Our target is the methicillin resistance regulatory protein MecI: MKIFDSELRVLNVLWEEQEIRASQVCKILEEKIGWNRNTTYTVIKKCIEKGYIERTEPHFICKILLSKEEVQKQSVSNLVEKFFDGSKSEFMKTFLEKQTFTQQEKDELKKMINEWN

We start from this antibody Fv, its heavy chain (HC) and light chain (LC) each numbered sequentially: VH: EVQLVQSGAEVKKPGASVKVSCKASGYTFTHSIMHWVRQAPGQGLEWIGGILPKNGETKYRQKFQGRVTMTADTSTSTVYMELSSLRSEDTAVYYCARRLSIFKKKFSDDKGQVWGQGTLVTVSS VL: DVQVTQSPSSLSASVGDRVTITCRSSQSLTDEFGASELSWYLHKPGKAPQLLIYEGEFRASGVPDRFSGSGSGTDFTLTISSLQPEDFATYYCMQSLETPFTFGQGTKVEIK

Folding the sequences together gives this model.
Amino acid sequence: MKIFDSELRVLNVLWEEQEIRASQVCKILEEKIGWNRNTTYTVIKKCIEKGYIERTEPHFICKILLSKEEVQKQSVSNLVEKFFDGSKSEFMKTFLEKQTFTQQEKDELKKMINEWN
Amino acid sequence: EVQLVQSGAEVKKPGASVKVSCKASGYTFTHSIMHWVRQAPGQGLEWIGGILPKNGETKYRQKFQGRVTMTADTSTSTVYMELSSLRSEDTAVYYCARRLSIFKKKFSDDKGQVWGQGTLVTVSS
Amino acid sequence: DVQVTQSPSSLSASVGDRVTITCRSSQSLTDEFGASELSWYLHKPGKAPQLLIYEGEFRASGVPDRFSGSGSGTDFTLTISSLQPEDFATYYCMQSLETPFTFGQGTKVEIK
Repeated sequence: MKIFDSELRVLNVLWEEQEIRASQVCKILEEKIGWNRNTTYTVIKKCIEKGYIERTEPHFICKILLSKEEVQKQSVSNLVEKFFDGSKSEFMKTFLEKQTFTQQEKDELKKMINEWN
Repeated sequence: EVQLVQSGAEVKKPGASVKVSCKASGYTFTHSIMHWVRQAPGQGLEWIGGILPKNGETKYRQKFQGRVTMTADTSTSTVYMELSSLRSEDTAVYYCARRLSIFKKKFSDDKGQVWGQGTLVTVSS
Repeated sequence: DVQVTQSPSSLSASVGDRVTITCRSSQSLTDEFGASELSWYLHKPGKAPQLLIYEGEFRASGVPDRFSGSGSGTDFTLTISSLQPEDFATYYCMQSLETPFTFGQGTKVEIK
């Protein structure tokens, strides 16, 4: 499954909203990223064609069909395979070394690791 | 809570400029368009324009084009509206508003539309 | 620019009355998704406008069910089924199909 960045922008709105009118998706994306209605409409159509979302009538309601958690898992797995030769530990090492974390984020990560079993 | 707090009332002479501020809190400032609407005494509501703080993109009603400038300061979560070459017809209460065309989200972060308290601008000689 | 015109410009009513306000647009307000890009506002002096109805028919959060919106295309109606003391105000329709957003001239609802 290949999900384009444009499609992800629509999916992210629907993962939050679950089921919402297409007109409202357009307005949210206009505010967040400046897309006009034609752009959003075109991407919504692609998401429907690919089975990522469902259109219902009346009122052109968009319903999310893809699980956010499953897409996240697959995307991370693909990234690990492509750039780290399948090594989850090398991915995690690079991520932790290259990113800036707040103290709260560090404390949460330490707690998660300490509680891992 | 979502709040929009505007600067205080202003008295100006014709030909001067006024800059009204609108400080936002309680939501993601950069991703929500801030609109400006005014009401002159005895008149209805009038949309002036809007700004997307993320990239500074603006849209203005044509009658204000060339006289209005909207800017955003993301470090202070504040939008500014400056109106120049003031005329007596510009006497009005000026409101900032969030999400004039986006309505209710499904979940409890449904502080969709919020208005500032209004700023009276009086233009008199 | 899209123009919207309200009728009447003012009316007098008593508590408990049914009130109807109309809004007519210079062009259809139906967008590419079939949504009506029209909203209704209540405005009292010294207070910010309050959204009542969006997309022609849906009540905003917290708005009492005595307020209802109807219509499509160019013709829209706000109905207050039983007027309450707090409903004496000026009402505006607004189109959001395209910028510049435009308001009707307002309808002042006064105590009879």

Every structure and binding outcome here is computed rather than measured.

We begin with HC I33V, K105Q and K106L. HC I33 rests against target E31. Both lysines touch target E17, with K106 adding a backbone hydrogen bond and K105 sitting near the like charge of target K32. For binding, these edits are predicted to leave us far below the parent, our best design so far. No reliable pose emerges, so we can't trace the damage.

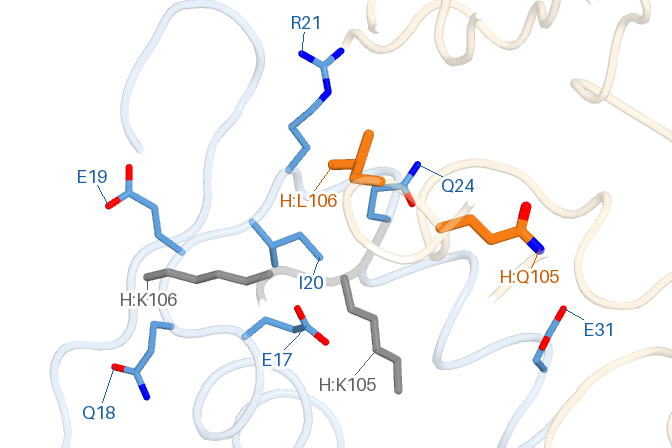
HC K106L and K105Q overlaid on the parent's pose near target E17, with old side chains gray, new ones orange and target residues blue. In every panel, a dashed line is a polar contact in that particular model; the text counts only contacts that most of the models share.

Next come HC S32T and LC E55R. The serine hydrogen-bonds to target E31, while the glutamate pairs with target R21 and hydrogen-bonds to S23 and Q24. This form is expected to grip far less tightly. Its placement is uncertain, but an arginine facing target R21 plausibly turns attraction into repulsion.

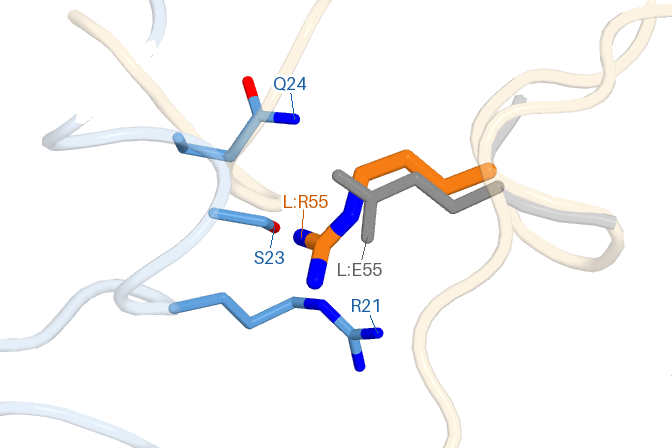
LC E55R overlaid on the parent's pose, beside target R21, S23 and Q24.

Now take HC L52F with LC F33L. The leucine touches target E31, and the phenylalanine nestles among target A22, S23, C26, Y41 and F60. The variant is a weaker predicted binder than the parent. Without a dependable pose, we can't separate added bulk at one site from a lost ring at the other.

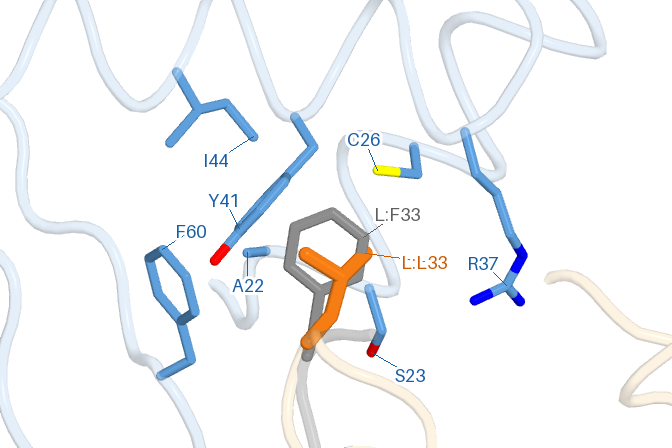
LC F33L among target A22, S23, C26, Y41 and F60.

Suppose we change that same ring by LC F33V, alongside LC E32Y and HC I33G. LC E32 forms a salt bridge with target R37, and HC I33 meets target E31. Predicted binding is inferior to the parent's. The complex doesn't settle convincingly, though giving up a charge pair and trimming two hydrophobic side chains could each contribute.

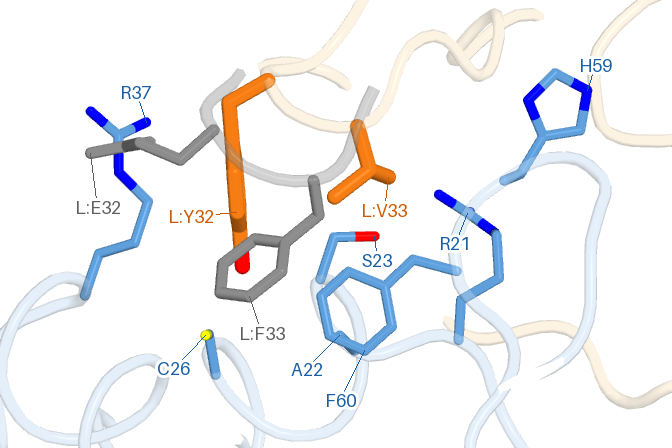
LC F33V and E32Y near target A22, C26, R37 and F60.

Here we pair HC I33V with HC R99Q. Both original residues meet target E31, the arginine through a salt bridge. The modelled grip is far looser, with no trustworthy pose. Losing the charge pair is a reasonable suspect, but I33V has now appeared in two large drops.

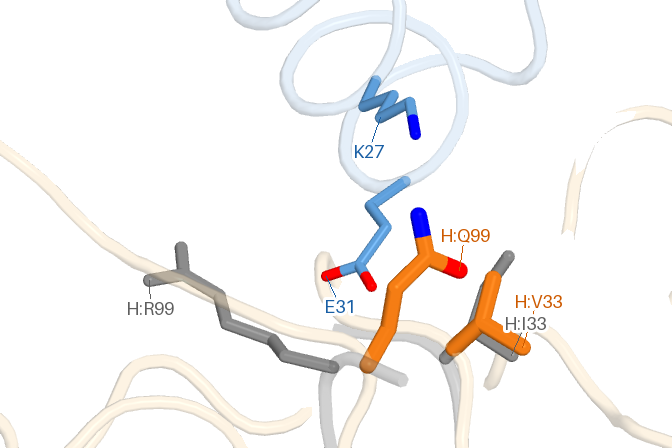
HC I33V and R99Q overlaid on the parent's pose, with target K27 and E31.

What about HC S32K, HC F103V and LC F33T? HC S32 hydrogen-bonds to target E31, HC F103 has a backbone hydrogen bond with target Q24, and LC F33 occupies the patch around target Y41. This variant is predicted to bind about as well as the parent, which we keep.

The valine preserves the backbone bond, the lysine only grazes target E31, and HC H31 leaves target K32. The threonine retains just target A22 and S23. So the LC ring is apparently dispensable in this combination.

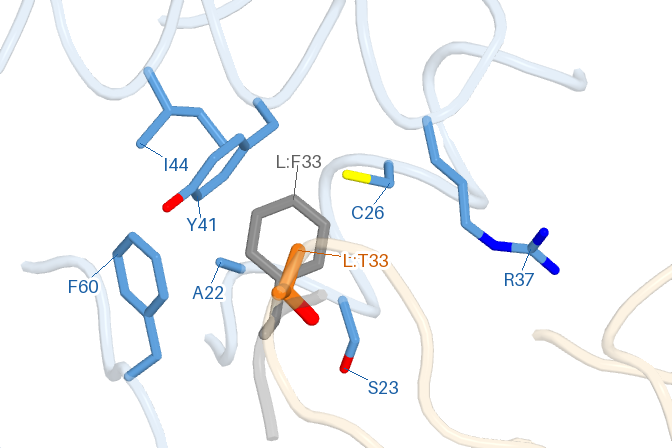
LC F33T beside target A22, S23, Y41 and F60.

Now consider HC F103Y, at that backbone link to target Q24, and LC T30E, at a position without steady contact. In computed binding, the pair is roughly on par with the parent and isn't adopted. The backbone bond survives, presumably because it needs no particular side chain, and LC E30 finds no partner. Packing of HC K105 on target E17 and HC F107 on target Q18 lapses at little apparent cost.

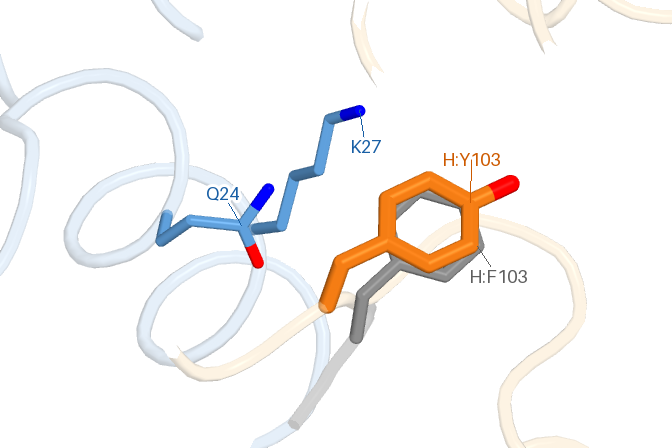
HC F103Y with target Q24 and K27.

We stay at that position with HC F103S, adding LC F58V, whose original ring lies against target R21. This form is expected to hold the target less tightly. Its pose is unresolved. Aromatic rings pack well against arginine, so the valine may sacrifice that, but the small, polar serine could matter too.

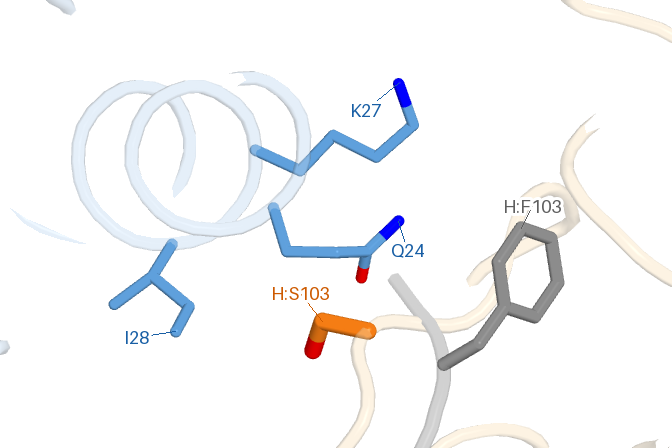
HC F103S with target Q24, K27 and I28.

Next are HC H31D and I102P. The histidine leans on target K32, and the isoleucine on target K27, I28 and E31. This variant is a far stronger predicted binder, and becomes our parent.

The aspartate stays against target K32, a suitable neighbour for a negative charge. Position 102 now has a backbone hydrogen bond with target K27, which also gains a bond from HC S101. HC F103 gives up its bond to target Q24 and takes over the isoleucine's packing. HC I33 reaches target E30, and HC K54 reaches target I33. Proline restricts the backbone and may favor a better-fitting CDR-H3 loop, though neither edit is tested alone.

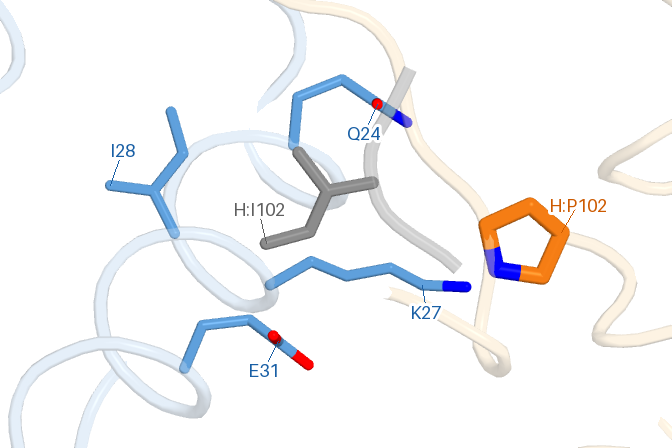
HC I102P among target Q24, K27, I28 and E31.

On this parent we try HC K104F and LC A35R. The lysine has a backbone hydrogen bond with target Q24, and the alanine just brushes target S23. The edits are predicted to make binding inferior. The bond persists and the arginine packs against S23, but both new contacts with target E30 and I33 vanish, as does HC K106's with target I20. The LC gains contacts, perhaps at the HC's expense.

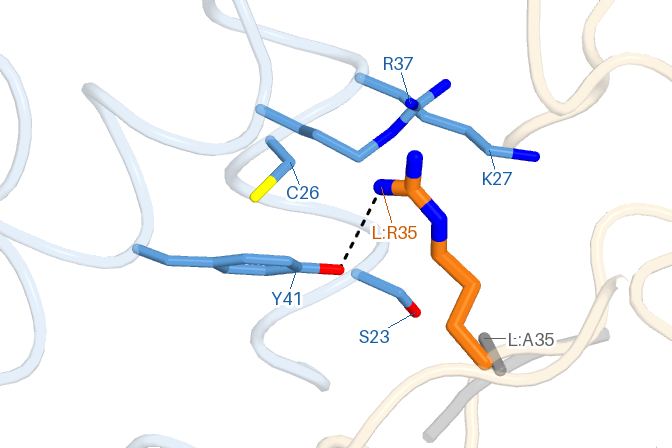
LC A35R near target S23, K27 and R37.

Now take HC S101T, HC F103V and LC F101Y. The serine hydrogen-bonds to target K27, HC F103 covers target K27, I28 and E31, and LC F101 has no regular partner. The modelled grip is about as tight as before, so the parent stays. Threonine loses the bond, valine keeps K27 and I28, and tyrosine skims target E30. HC R99 now packs against target E31, possibly compensating.

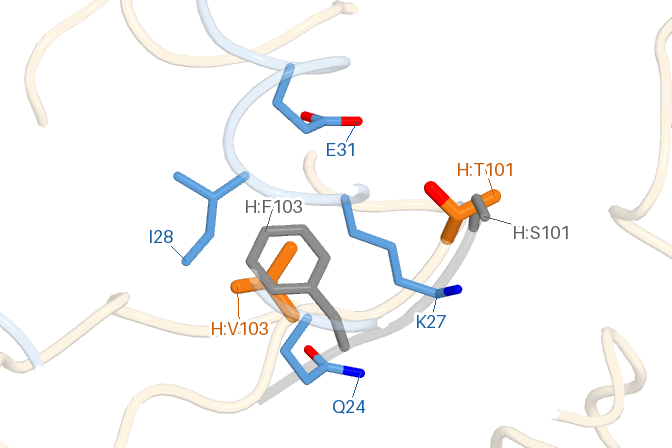
HC F103V and S101T beside target K27, I28 and E31.

Then we have HC K104Q, LC F58K and LC L97Q. The lysine and leucine have backbone hydrogen bonds with target Q24 and R37 respectively, and the ring rests on target R21. We get a weaker predicted binder. Both bonds go, and LC K58 puts a positive charge beside R21. That repulsion may explain why LC E55 loses its links to target R21 and S23. HC S101 also releases target K27.

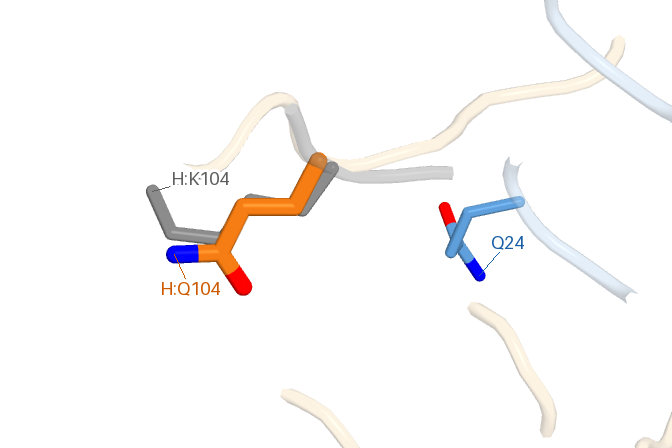
HC K104Q beside target Q24.

What about HC F103Y with HC F107L? The first ring covers target K27, I28 and E31; the second residue touches target E17 and Q18, with a backbone bond to E17. Computed binding falls below the parent's. Tyrosine keeps the same contacts, but leucine touches only target E16, while HC S108 loses a bond to target E17 and HC K106 leaves target I20. That suggests this end of the loop loosens.

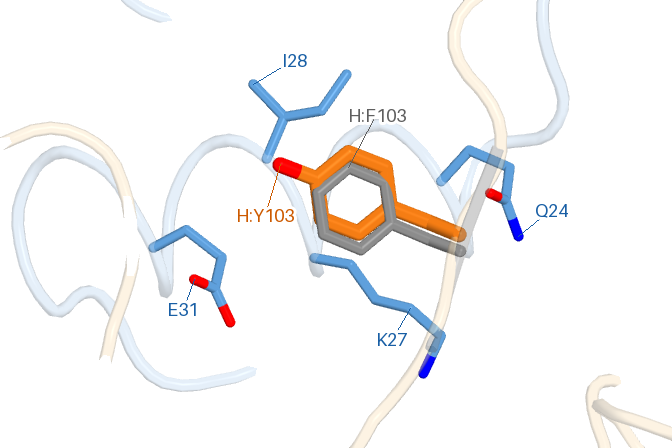
HC F103Y among target Q24, K27, I28 and E31.

Now we replace two lysines, with HC K54D and K105N. The first lies against target I33, the second against target E17 and I28. This form is expected to grip less tightly. Asparagine hydrogen-bonds to E17 but loses I28, aspartate scarcely reaches target K32, and HC K106 again leaves target I20. Short polar side chains probably can't replace the packing of lysine's long carbon stem.

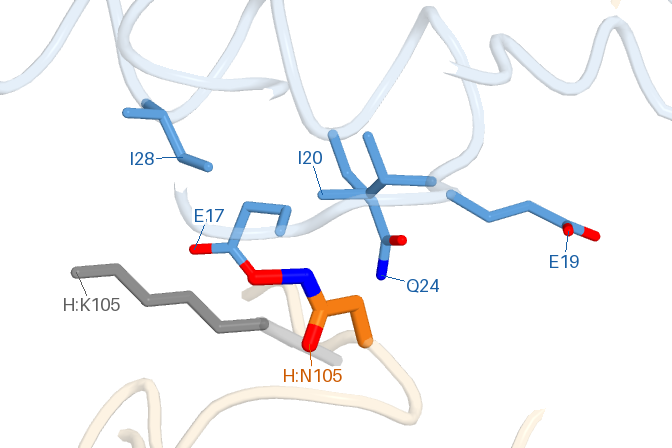
HC K105N near target E17, I20 and I28.

We turn to HC D31E and R99G. The aspartate lies against target K32, and in this parent the arginine only grazes target E31. This variant is a far weaker predicted binder. It finds no reliable pose, and the loss of so light a contact doesn't explain the size of the drop. Glycine may make the base of CDR-H3 too flexible, or the longer glutamate may fit poorly beside target K32, but we can't separate the two.

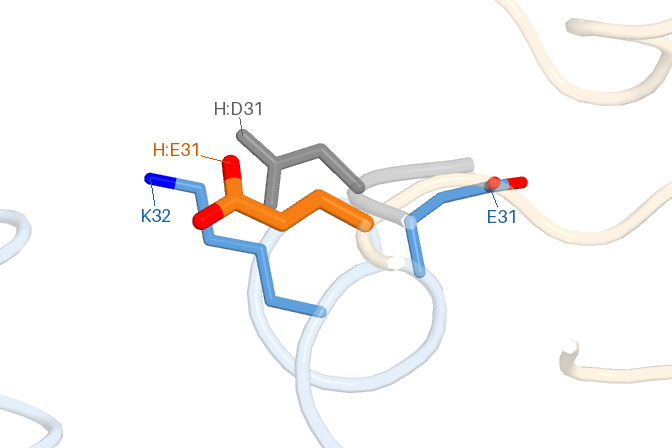
HC D31E beside target E31 and K32.

Consider HC K54Y, F103V and F107R. The lysine touches target I33, F103 covers target K27, I28 and E31, and F107 meets target E17 and Q18. This variant is a stronger predicted binder, and we carry it forward.

Tyrosine spans target K32 and I33 and hydrogen-bonds to target R9. Valine keeps K27 and I28, and arginine preserves the old packing and backbone bond at E17. HC R99 regains its salt bridge with target E31, although HC D31 leaves target K32. Valine appeared in two ties, so the tyrosine's broader contact, or arginine's charge near an acidic patch, seems the likelier help.

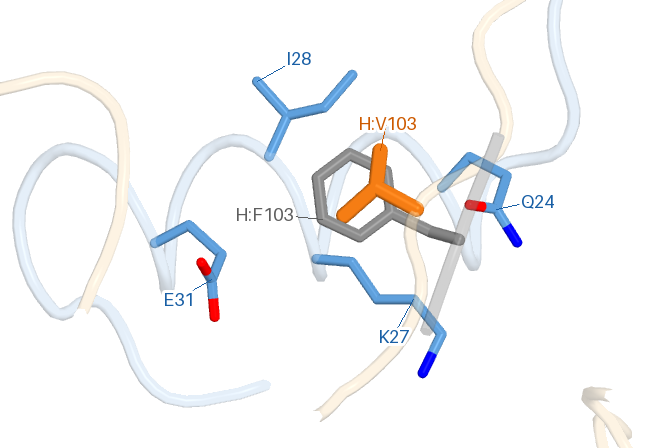
HC F103V with target Q24, K27, I28 and E31.

That gives our best design, carrying HC H31D, K54Y, I102P, F103V and F107R: VH: EVQLVQSGAEVKKPGASVKVSCKASGYTFTDSIMHWVRQAPGQGLEWIGGILPYNGETKYRQKFQGRVTMTADTSTSTVYMELSSLRSEDTAVYYCARRLSPVKKKRSDDKGQVWGQGTLVTVSS VL: DVQVTQSPSSLSASVGDRVTITCRSSQSLTDEFGASELSWYLHKPGKAPQLLIYEGEFRASGVPDRFSGSGSGTDFTLTISSLQPEDFATYYCMQSLETPFTFGQGTKVEIK

It is predicted to bind far better than the start, with moderate confidence in its interface.

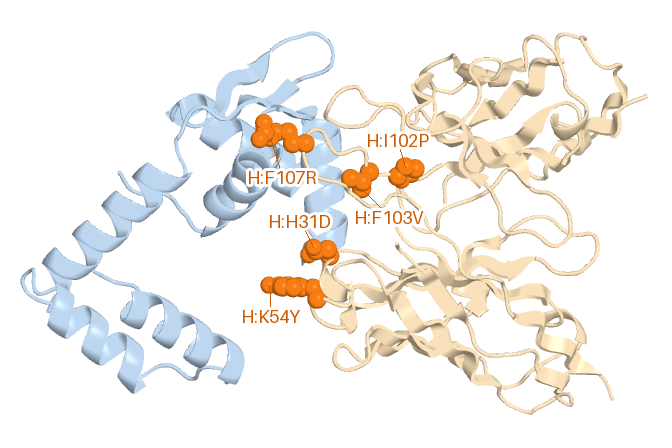
The whole final complex, target pale blue and binder pale orange, with side chains changed from the start as orange spheres.

So what does MecI want? The predictions favor a CDR-H3 loop that makes backbone bonds to target E17 and Q24 and packs against I20, K27 and I28. Here that means proline at HC 102, valine or phenylalanine at 103, and long side chains from 104 through 107. They also favor tyrosine at HC 54, offering a ring and a hydrogen bond near target I33 and R9.

Around these sit complementary charges: HC R99 for target E31, and LC E32, E37 and E55 for target R37, K27 and R21. Rings at LC 33 and 58 add packing, though the former can be spared in one combination.

Since the edits all come in groups, our cautions are inferences. The predictions lean against positive charges facing target R21, removing HC R99, shrinking HC I33, and short polar residues at HC 54 and 105.